# Fitting a minibinder to the strands and helices of ribulose-phosphate 3-epimerase

How can a small protein satisfy backbone hydrogen-bonding groups, oily side chains and charged residues, all within one site? That was the chemical problem posed by bacterial ribulose-phosphate 3-epimerase. Polar groups give up water when they are covered and need new partners, while nonpolar surfaces need a matching shape.

The target sequence: MLSADFGHLERDTRMVDASAAEWVHIDVMDGVFVPNISFGFPVLKAIRKATAKFLDVHLMIVSPEKYVARFAEAGADLVTFHLEATDDPAGCVALIRRAGAKAGVSIKPATPVEALREVLPLVDLVLVMSVEPGFGGQSFIPGSLEKIAQLRAMAREMGLETIIEVDGGISARNAGAVYGAGADVLVAGSSVFGAEDPQAEVVKMLNA

The starting binder, 78 residues long: WKMKLSWNIFMKVLEEFAETAPGMSEEERERMIDVIIIIFQMFFGRQSQSKIEQMKEILRAGLSGEQIFLRMLEVALQ

Folding the sequences together gives this model.
Amino acid sequence: MLSADFGHLERDTRMVDASAAEWVHIDVMDGVFVPNISFGFPVLKAIRKATAKFLDVHLMIVSPEKYVARFAEAGADLVTFHLEATDDPAGCVALIRRAGAKAGVSIKPATPVEALREVLPLVDLVLVMSVEPGFGGQSFIPGSLEKIAQLRAMAREMGLETIIEVDGGISARNAGAVYGAGADVLVAGSSVFGAEDPQAEVVKMLNA
Amino acid sequence: WKMKLSWNIFMKVLEEFAETAPGMSEEERERMIDVIIIIFQMFFGRQSQSKIEQMKEILRAGLSGEQIFLRMLEVALQ
């Protein structure tokens, strides 16, 4: 692992940590891949106009190859599709990159990490769902920690610097364990928005 | 880049606020409005005091969560 210029990297990381909430995570649901429907292109375009932040768009839709380029064109900086939603994950990645966005792939709780092996070198990011996608109110699935560690190990074995993102049931209470298992990025919602001081809650999670 | 905030869960917060605000005391409602403004600014950046006052009036108006969000975005884009 690279450790050259650790002092400079550490300082830059601390500046980035102060702005760590500069990513906006947006879930797109089609009512077919998951039993819920969310806003689509017009709302994404409005959000893009209102913020310069990095827009992370997670597609919980069937046949993502039909739409990934359109989401990139609508303002997404990262487009993440589900491995389970397509027969051609490499093709989806190519479409996303051609449209100018970073490419991510996600897996459901029941999908094993080994299923990612062929696509892993092609993507910038893997999103590990630690709850079943499309449902609210779910608790973090403890087995997700082992999956995160397996994925980190696989990426290291392949010489990859894949970003590992985790979404579902994350709070200050478990954030440390999730980071410790090998995650780079956590998606937060209810635990932050339900706190008396949401900004302080973000800091607490980042320092966990 | 260690953490992202879920916009969809913020929308859920706005819908729950819209549904429960009529039953809140004025003190509880105003406290929730302050928290919602903070969260909005975490997504869309610091807002001028004039925009904040407009957003508070939107939050007091008894609108649906979707209407609240879209109108707050309009204010932010002024």

In the starting model, a short binder strand paired with strands of the target, and the binder's helices rested against the surrounding surface. Every structure and outcome here came from computational prediction, and none was measured. Each candidate carried one edit to the current lead, meaning the best design up to that point.

## 1. Met42 to Tyr

Met42, in the binder's second helix, lay against the target's Pro198 and Gln199 and made a backbone hydrogen bond to its Lys53. The predicted verdict on tyrosine was that binding worsened. No reliable bound structure emerged, so we could only infer that a rigid ring fitted less easily than flexible methionine. The starting design remained the current lead.

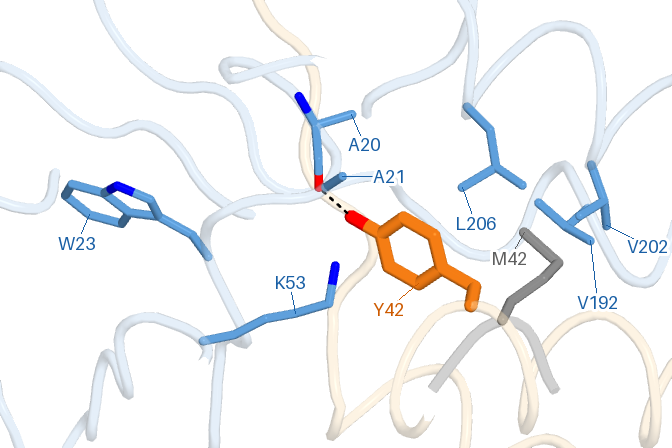
Met42 to Tyr near target Trp23, Lys53 and Val202, with the old side chain in gray, the new one in orange and target residues in blue. Dashes in these pictures mark polar contacts in a single prediction; the text follows the consensus of the predictions, so the two can differ.

## 2. Phe43 to Asp

Next door, the binder's Phe43 nestled against target Val24 and Phe193, its backbone hydrogen-bonded to target Thr51. Following the edit to aspartate, the binder was expected to hold far less tightly. Its placement was uncertain, but a short, charged side chain was probably a poor substitute for a ring among nonpolar neighbours. Phenylalanine stayed.

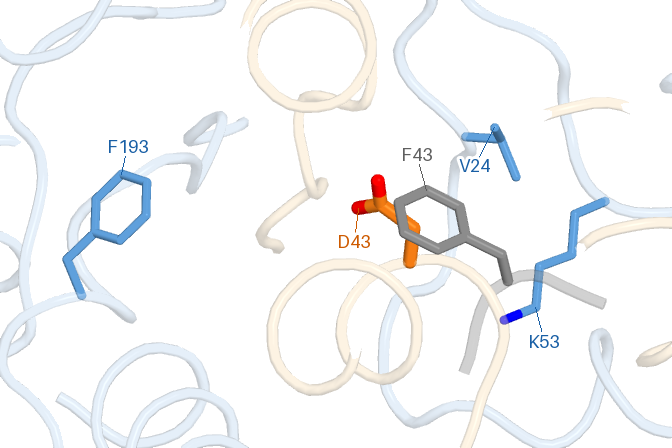
Phe43 to Asp, with target Val24, Lys53 and Phe193.

## 3. Asn8 to Arg

Asn8, in the binder's first helix, touched target Asp27 and hydrogen-bonded to its backbone. The arginine candidate was predicted to be a far worse binder than the current lead and was dropped. The complex was too uncertain to read contacts from. Arginine may have been too long to reproduce the backbone bond, whatever its attraction to the nearby acid.

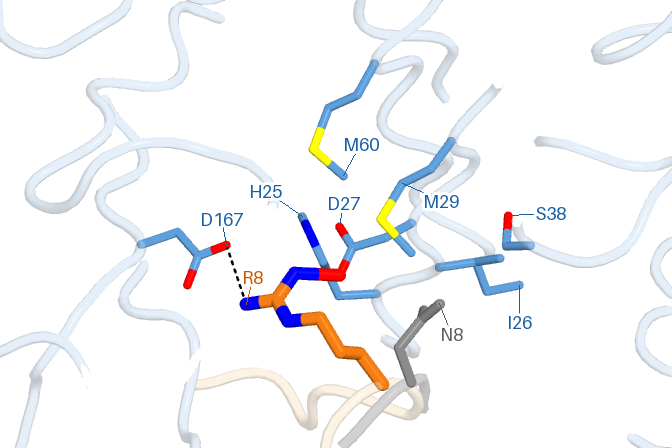
Asn8 to Arg, with target His25, Asp27, Met29 and Asp167.

## 4. Glu66 to Arg

Glu66, in the binder's fourth helix, had no consistent contact with the target. With arginine in its place, modelled binding appeared essentially unaffected. The new side chain only grazed target Phe39 and Val43, which suggested a position too peripheral for a charge reversal to matter. The edit was not kept.

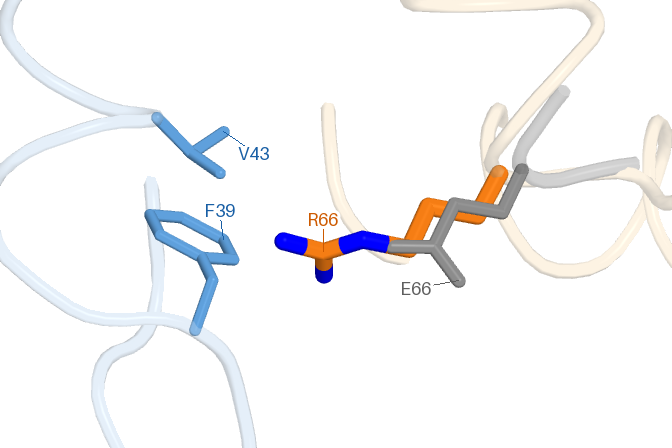
Glu66 to Arg, with target Phe39 and Val43.

## 5. Phe44 to Met

Back in the binder's second helix, Phe44 covered target Ile47, Ala50 and Thr51. The methionine candidate came out as likely looser than the current lead in the prediction, and no dependable arrangement was found for it. Since methionine is also nonpolar, the ring's shape or breadth may have mattered. Phe44 was retained.

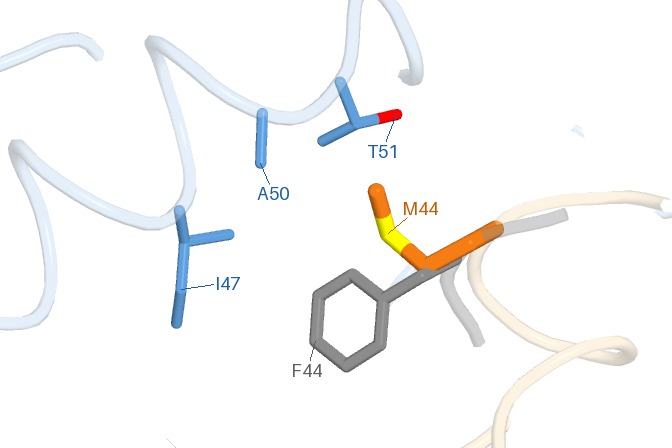
Phe44 to Met, with target Ile47, Ala50 and Thr51.

## 6. Ser6 to Tyr

Ser6 ended the binder's strand, paired backbone to backbone with target Ala188. For tyrosine, the computed verdict was that binding worsened greatly, so serine stayed. The candidate could not be placed with confidence. Tyrosine offers the same backbone groups, so a plausible explanation was that its bulk crowded the site and disturbed the pairing.

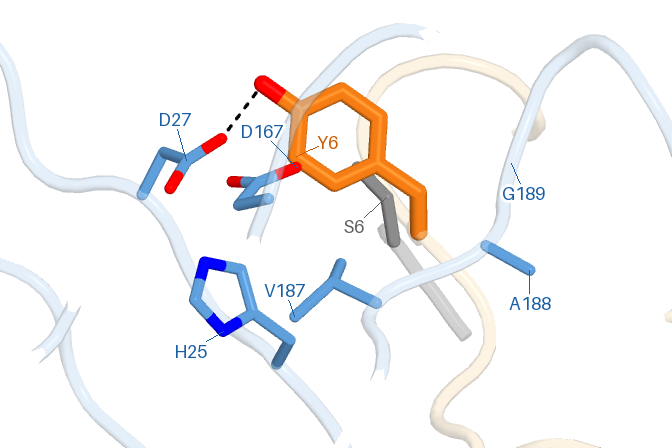
Ser6 to Tyr, with target His25, Asp27, Asp167 and Ala188.

## 7. Lys4 to His

Lys4, midway along the binder's strand, formed salt bridges with target Asp56 and Glu165. It also touched the target's Trp23, His25, Val185 and Val187, and paired with the backbone of its Leu186 and Ala188. Following the edit to histidine, the binder was predicted to bind more tightly, and this candidate became the current lead.

His4 replaced the salt bridges with hydrogen bonds to the same acids and kept the other contacts, except with target His25. Burying a charge is costly even when salt bridges form, so a shorter, largely neutral residue may have been easier to accommodate.

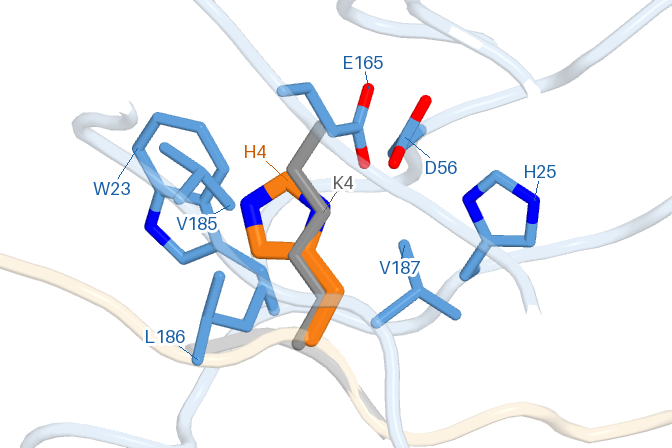
Lys4 to His, with target Trp23, His25, Asp56 and Glu165.

## 8. Phe43 to Arg

The binder's Phe43, the second-helix ring that met target Val24 and Phe193, was now exchanged for arginine. This candidate was computed to be a far worse binder than the current lead, gave no trustworthy bound structure, and was set aside. Both signs of charge had now fared badly here, pointing to a need for nonpolar packing.

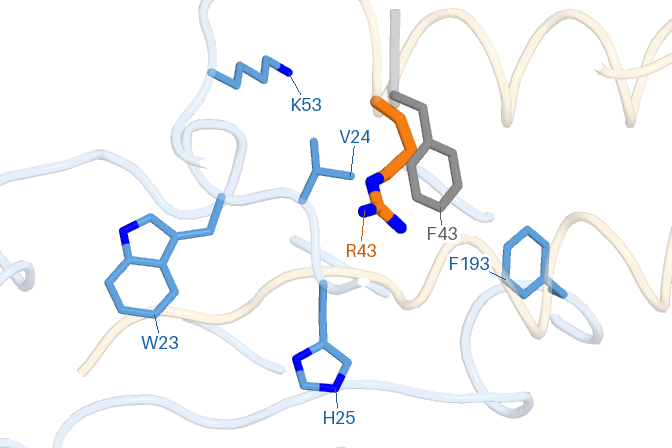
Phe43 to Arg, with target Val24, Lys53 and Phe193.

## 9. Val13 to Trp

Val13, in the binder's first helix, also leaned on target Phe193. In the presence of tryptophan, predicted binding appeared about the same. The much larger side chain touched that same residue and found no new partner, so its extra surface presumably went unused. Valine stayed.

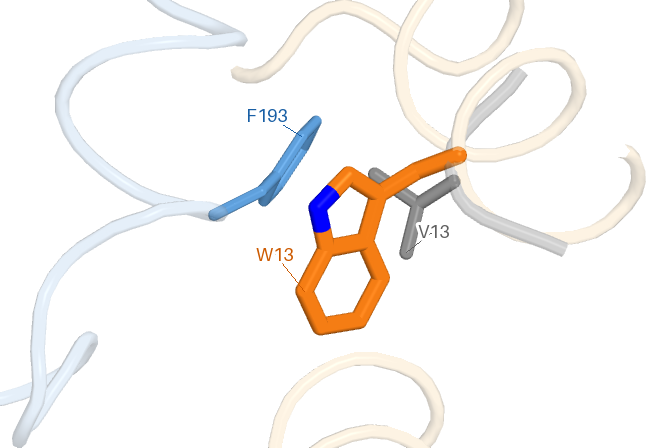
Val13 to Trp, with target Phe193.

## 10. Trp1 to Arg

In the current lead, Trp1 sat in a loop at the binder's amino terminus, against target Arg14, Tyr179 and Asp184. The prediction marked the arginine candidate as likely to bind far more tightly, and it took over as the current lead.

Arg1 lay along target Tyr179 and Leu206 and hydrogen-bonded to the backbone of target Leu206 and Ala208. That is where the target's last helix ends, and such helix ends expose carbonyl oxygens. A long, positively charged hydrogen-bond donor probably suited them well.

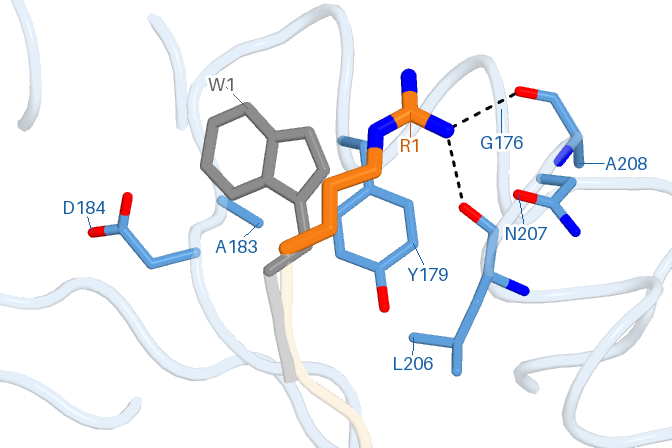
Trp1 to Arg, with target Tyr179, Asp184, Leu206 and Ala208.

## 11. His4 to Ala

On the binder's strand, His4 hydrogen-bonded to target Asp56 and Glu165 and contacted target Trp23, Val185 and Val187. The modelled verdict on alanine was that binding improved greatly, making this the current lead.

Ala4 gave up the bonds to the acids but still touched target Trp23 and Val187 and paired with target Leu186 and Ala188. The binder's Met3 gained a backbone hydrogen bond with target Trp23 while losing contact with target Ala188. Binder Lys2 now reached target Trp23, and binder Leu73 reached target Ala50. The progression from lysine through histidine to alanine suggested that a small side chain let the strand settle, and that this outweighed the polar contacts.

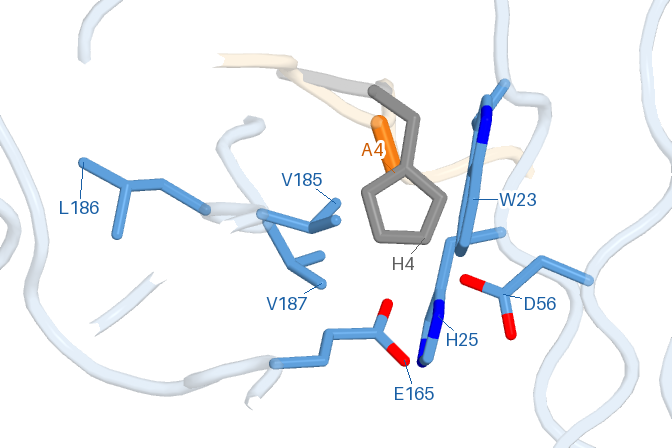
His4 to Ala, with target Trp23, Asp56, Glu165 and Val187.

## 12. Ile9 to Asp

Ile9, in the binder's first helix, rested on target Gly189, Ser190 and Phe193. After the edit to aspartate, the binder was expected to bind about as tightly as the current lead, which stood. Asp9 still touched target Gly189 and Phe193 and hydrogen-bonded to the backbone of target Ser190, while binder Leu5 lost contact with target Val192. The new bond may have offset the lost packing.

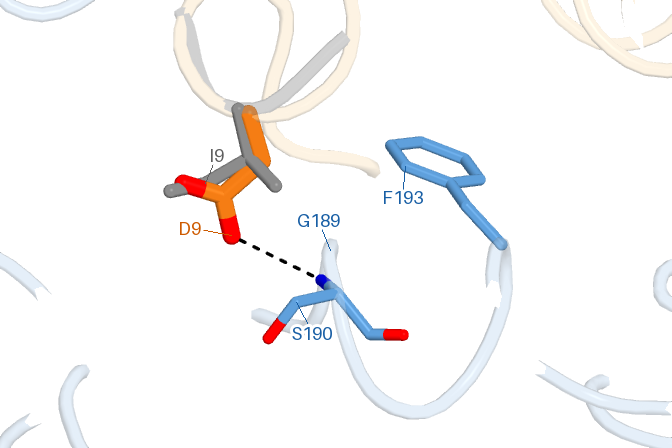
Ile9 to Asp, with target Gly189, Ser190 and Phe193.

## 13. Phe44 to Pro

Here proline replaced the binder's Phe44, which lay over target Ile47, Ala50 and Thr51. The candidate was predicted to be a worse binder than the current lead and was not kept.

Pro44 reached target Ala50 and Thr51 but not Ile47. Elsewhere, binder Trp7 traded target Val43 for Val24, and binder Phe69 traded target Ile47 for Val43. Binder Met42 gained target Ser19, and binder Leu5 lost target Phe193. As with methionine, the aromatic ring was probably missed, and proline may also have strained the second helix.

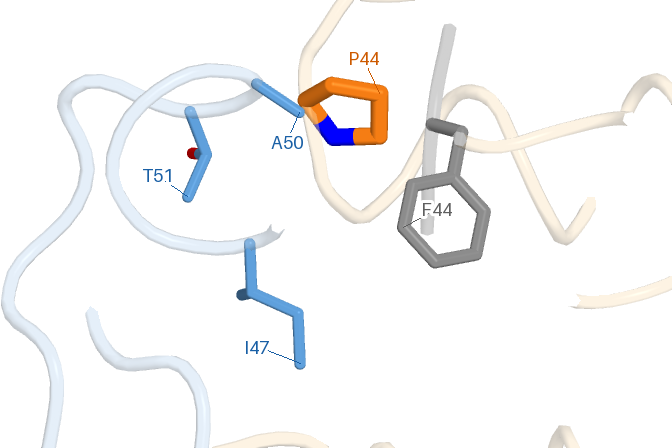
Phe44 to Pro, with target Ile47, Ala50 and Thr51.

## 14. Lys2 to Ala

Lys2, on the binder's strand, touched target Trp23 and Val185, while its backbone bonded to target Tyr179, Asp184 and Leu186. With alanine present, computed binding appeared little changed. Only the contact with target Trp23 disappeared, suggesting that this position worked mainly through its backbone. The current lead kept its lysine.

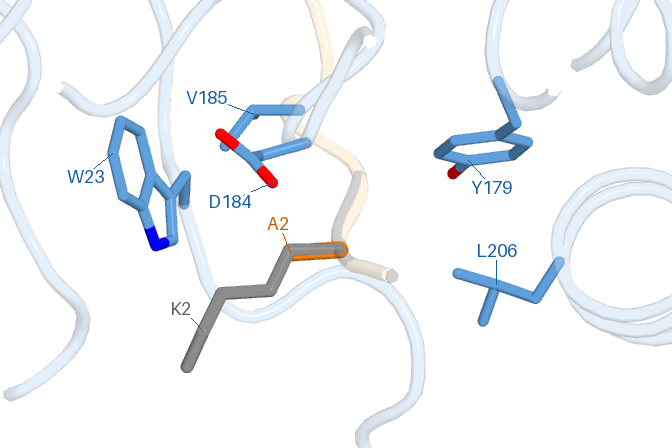
Lys2 to Ala, with target Trp23, Tyr179, Asp184 and Val185.

## 15. Ile9 to Leu

The binder's Ile9, beside target Gly189, Ser190 and Phe193, was changed to its isomer leucine. The prediction put this candidate roughly on par with the current lead, and isoleucine stayed. Leu9 met target Gly189 and Phe193 but not Ser190, and binder Leu5 slipped away from target Phe193. Together with the aspartate result, this implied a fairly tolerant position.

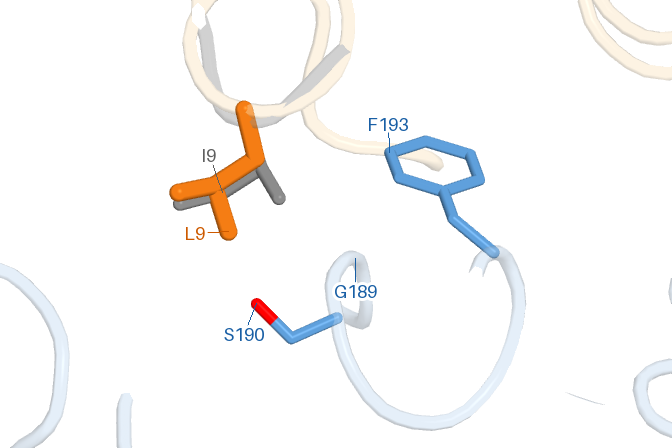
Ile9 to Leu, with target Gly189, Ser190 and Phe193.

## 16. Arg1 to Lys

The binder's terminal Arg1 touched target Tyr179 and Leu206 and bonded to the backbone of target Leu206 and Ala208. For lysine, the predicted verdict was that binding held steady. Lys1 preserved the packing and the bond to target Ala208, so either long, positive side chain seemed able to serve. Arginine was carried forward.

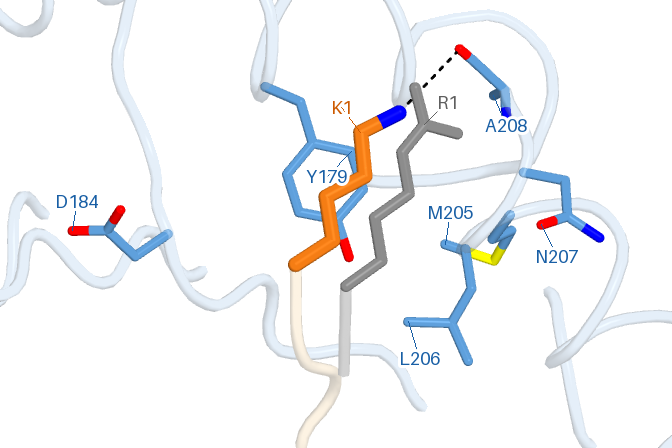
Arg1 to Lys, with target Tyr179, Leu206 and Ala208.

## 17. Leu5 to Ser

Leu5, on the binder's strand, tucked against target Ala21, Val192 and Phe193 and paired with the backbone of target Trp23 and His25. Following the edit to serine, the binder was expected to bind far less tightly, so leucine stayed.

Ser5 kept the backbone bonds but none of that packing. The binder's Trp7, Val13 and Phe69 also lost target Ile26, Phe193 and Ile47, respectively, although its Met3 and Ile39 gained target Ala188 and Pro198. A small polar residue probably left a hydrophobic space unfilled.

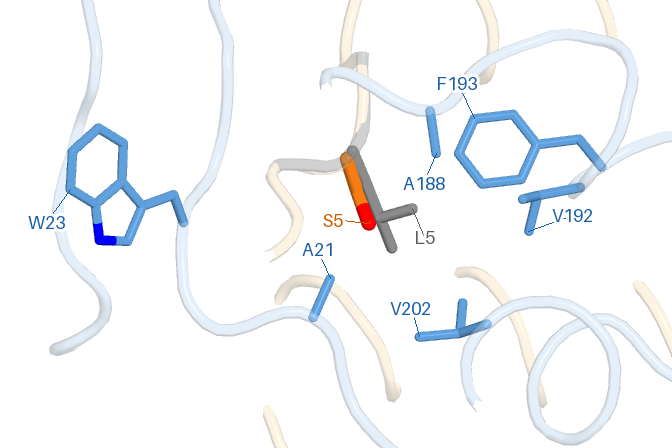
Leu5 to Ser, with target Ala21, Trp23, Val192 and Phe193.

## 18. Phe10 to Tyr

Phe10, in the binder's first helix, set its ring against target Phe193. The tyrosine candidate was modelled as about as good a binder as the current lead. The ring contact persisted, and the added hydroxyl apparently neither helped nor hindered. The edit was not adopted.

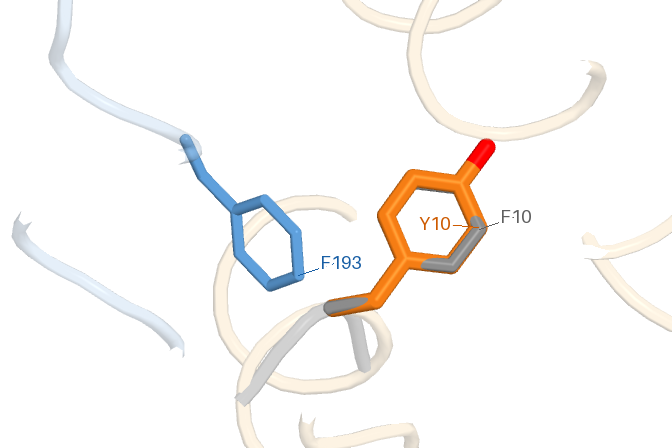
Phe10 to Tyr, with target Phe193.

## What the predictions favored

The best design overall was candidate 11, which differed from the start by Trp1 to Arg and Lys4 to Ala. It was predicted to bind far better than the starting design, and its interface was modelled with confidence.

Its sequence: RKMALSWNIFMKVLEEFAETAPGMSEEERERMIDVIIIIFQMFFGRQSQSKIEQMKEILRAGLSGEQIFLRMLEVALQ

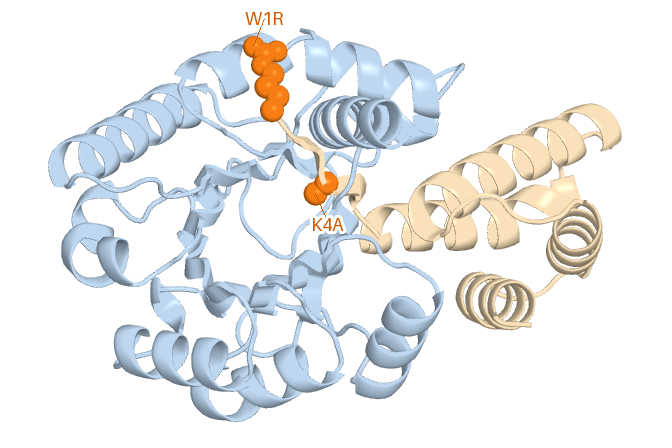
The whole final complex, with the target in pale blue, the binder in pale orange and the side chains that differ from the start as orange spheres.

So what did this target want? The predictions favored a binder strand paired with the target's backbone around Trp23 and His25 on one side and Leu186 and Ala188 on the other. On the binder, they favored a long, positive residue at position 1 to reach the end of the target's last helix, a small alanine at position 4 despite the nearby acids, and a hydrophobic leucine at position 5. Just beyond, they preferred the compact Ser6 and Asn8 to the larger residues tried.

In the binder's second helix, they favored methionine at position 42 and phenylalanine at positions 43 and 44, with the rings facing target Phe193 and Ile47, respectively. Binder positions 2, 9, 10, 13 and 66 tolerated the edits tried, without predicted gain. The things to avoid in the binder, by these predictions, were bulk at positions 4, 6 and 8, tyrosine at 42, either charge at 43, loss of the ring at 44, and a small polar residue in place of Leu5.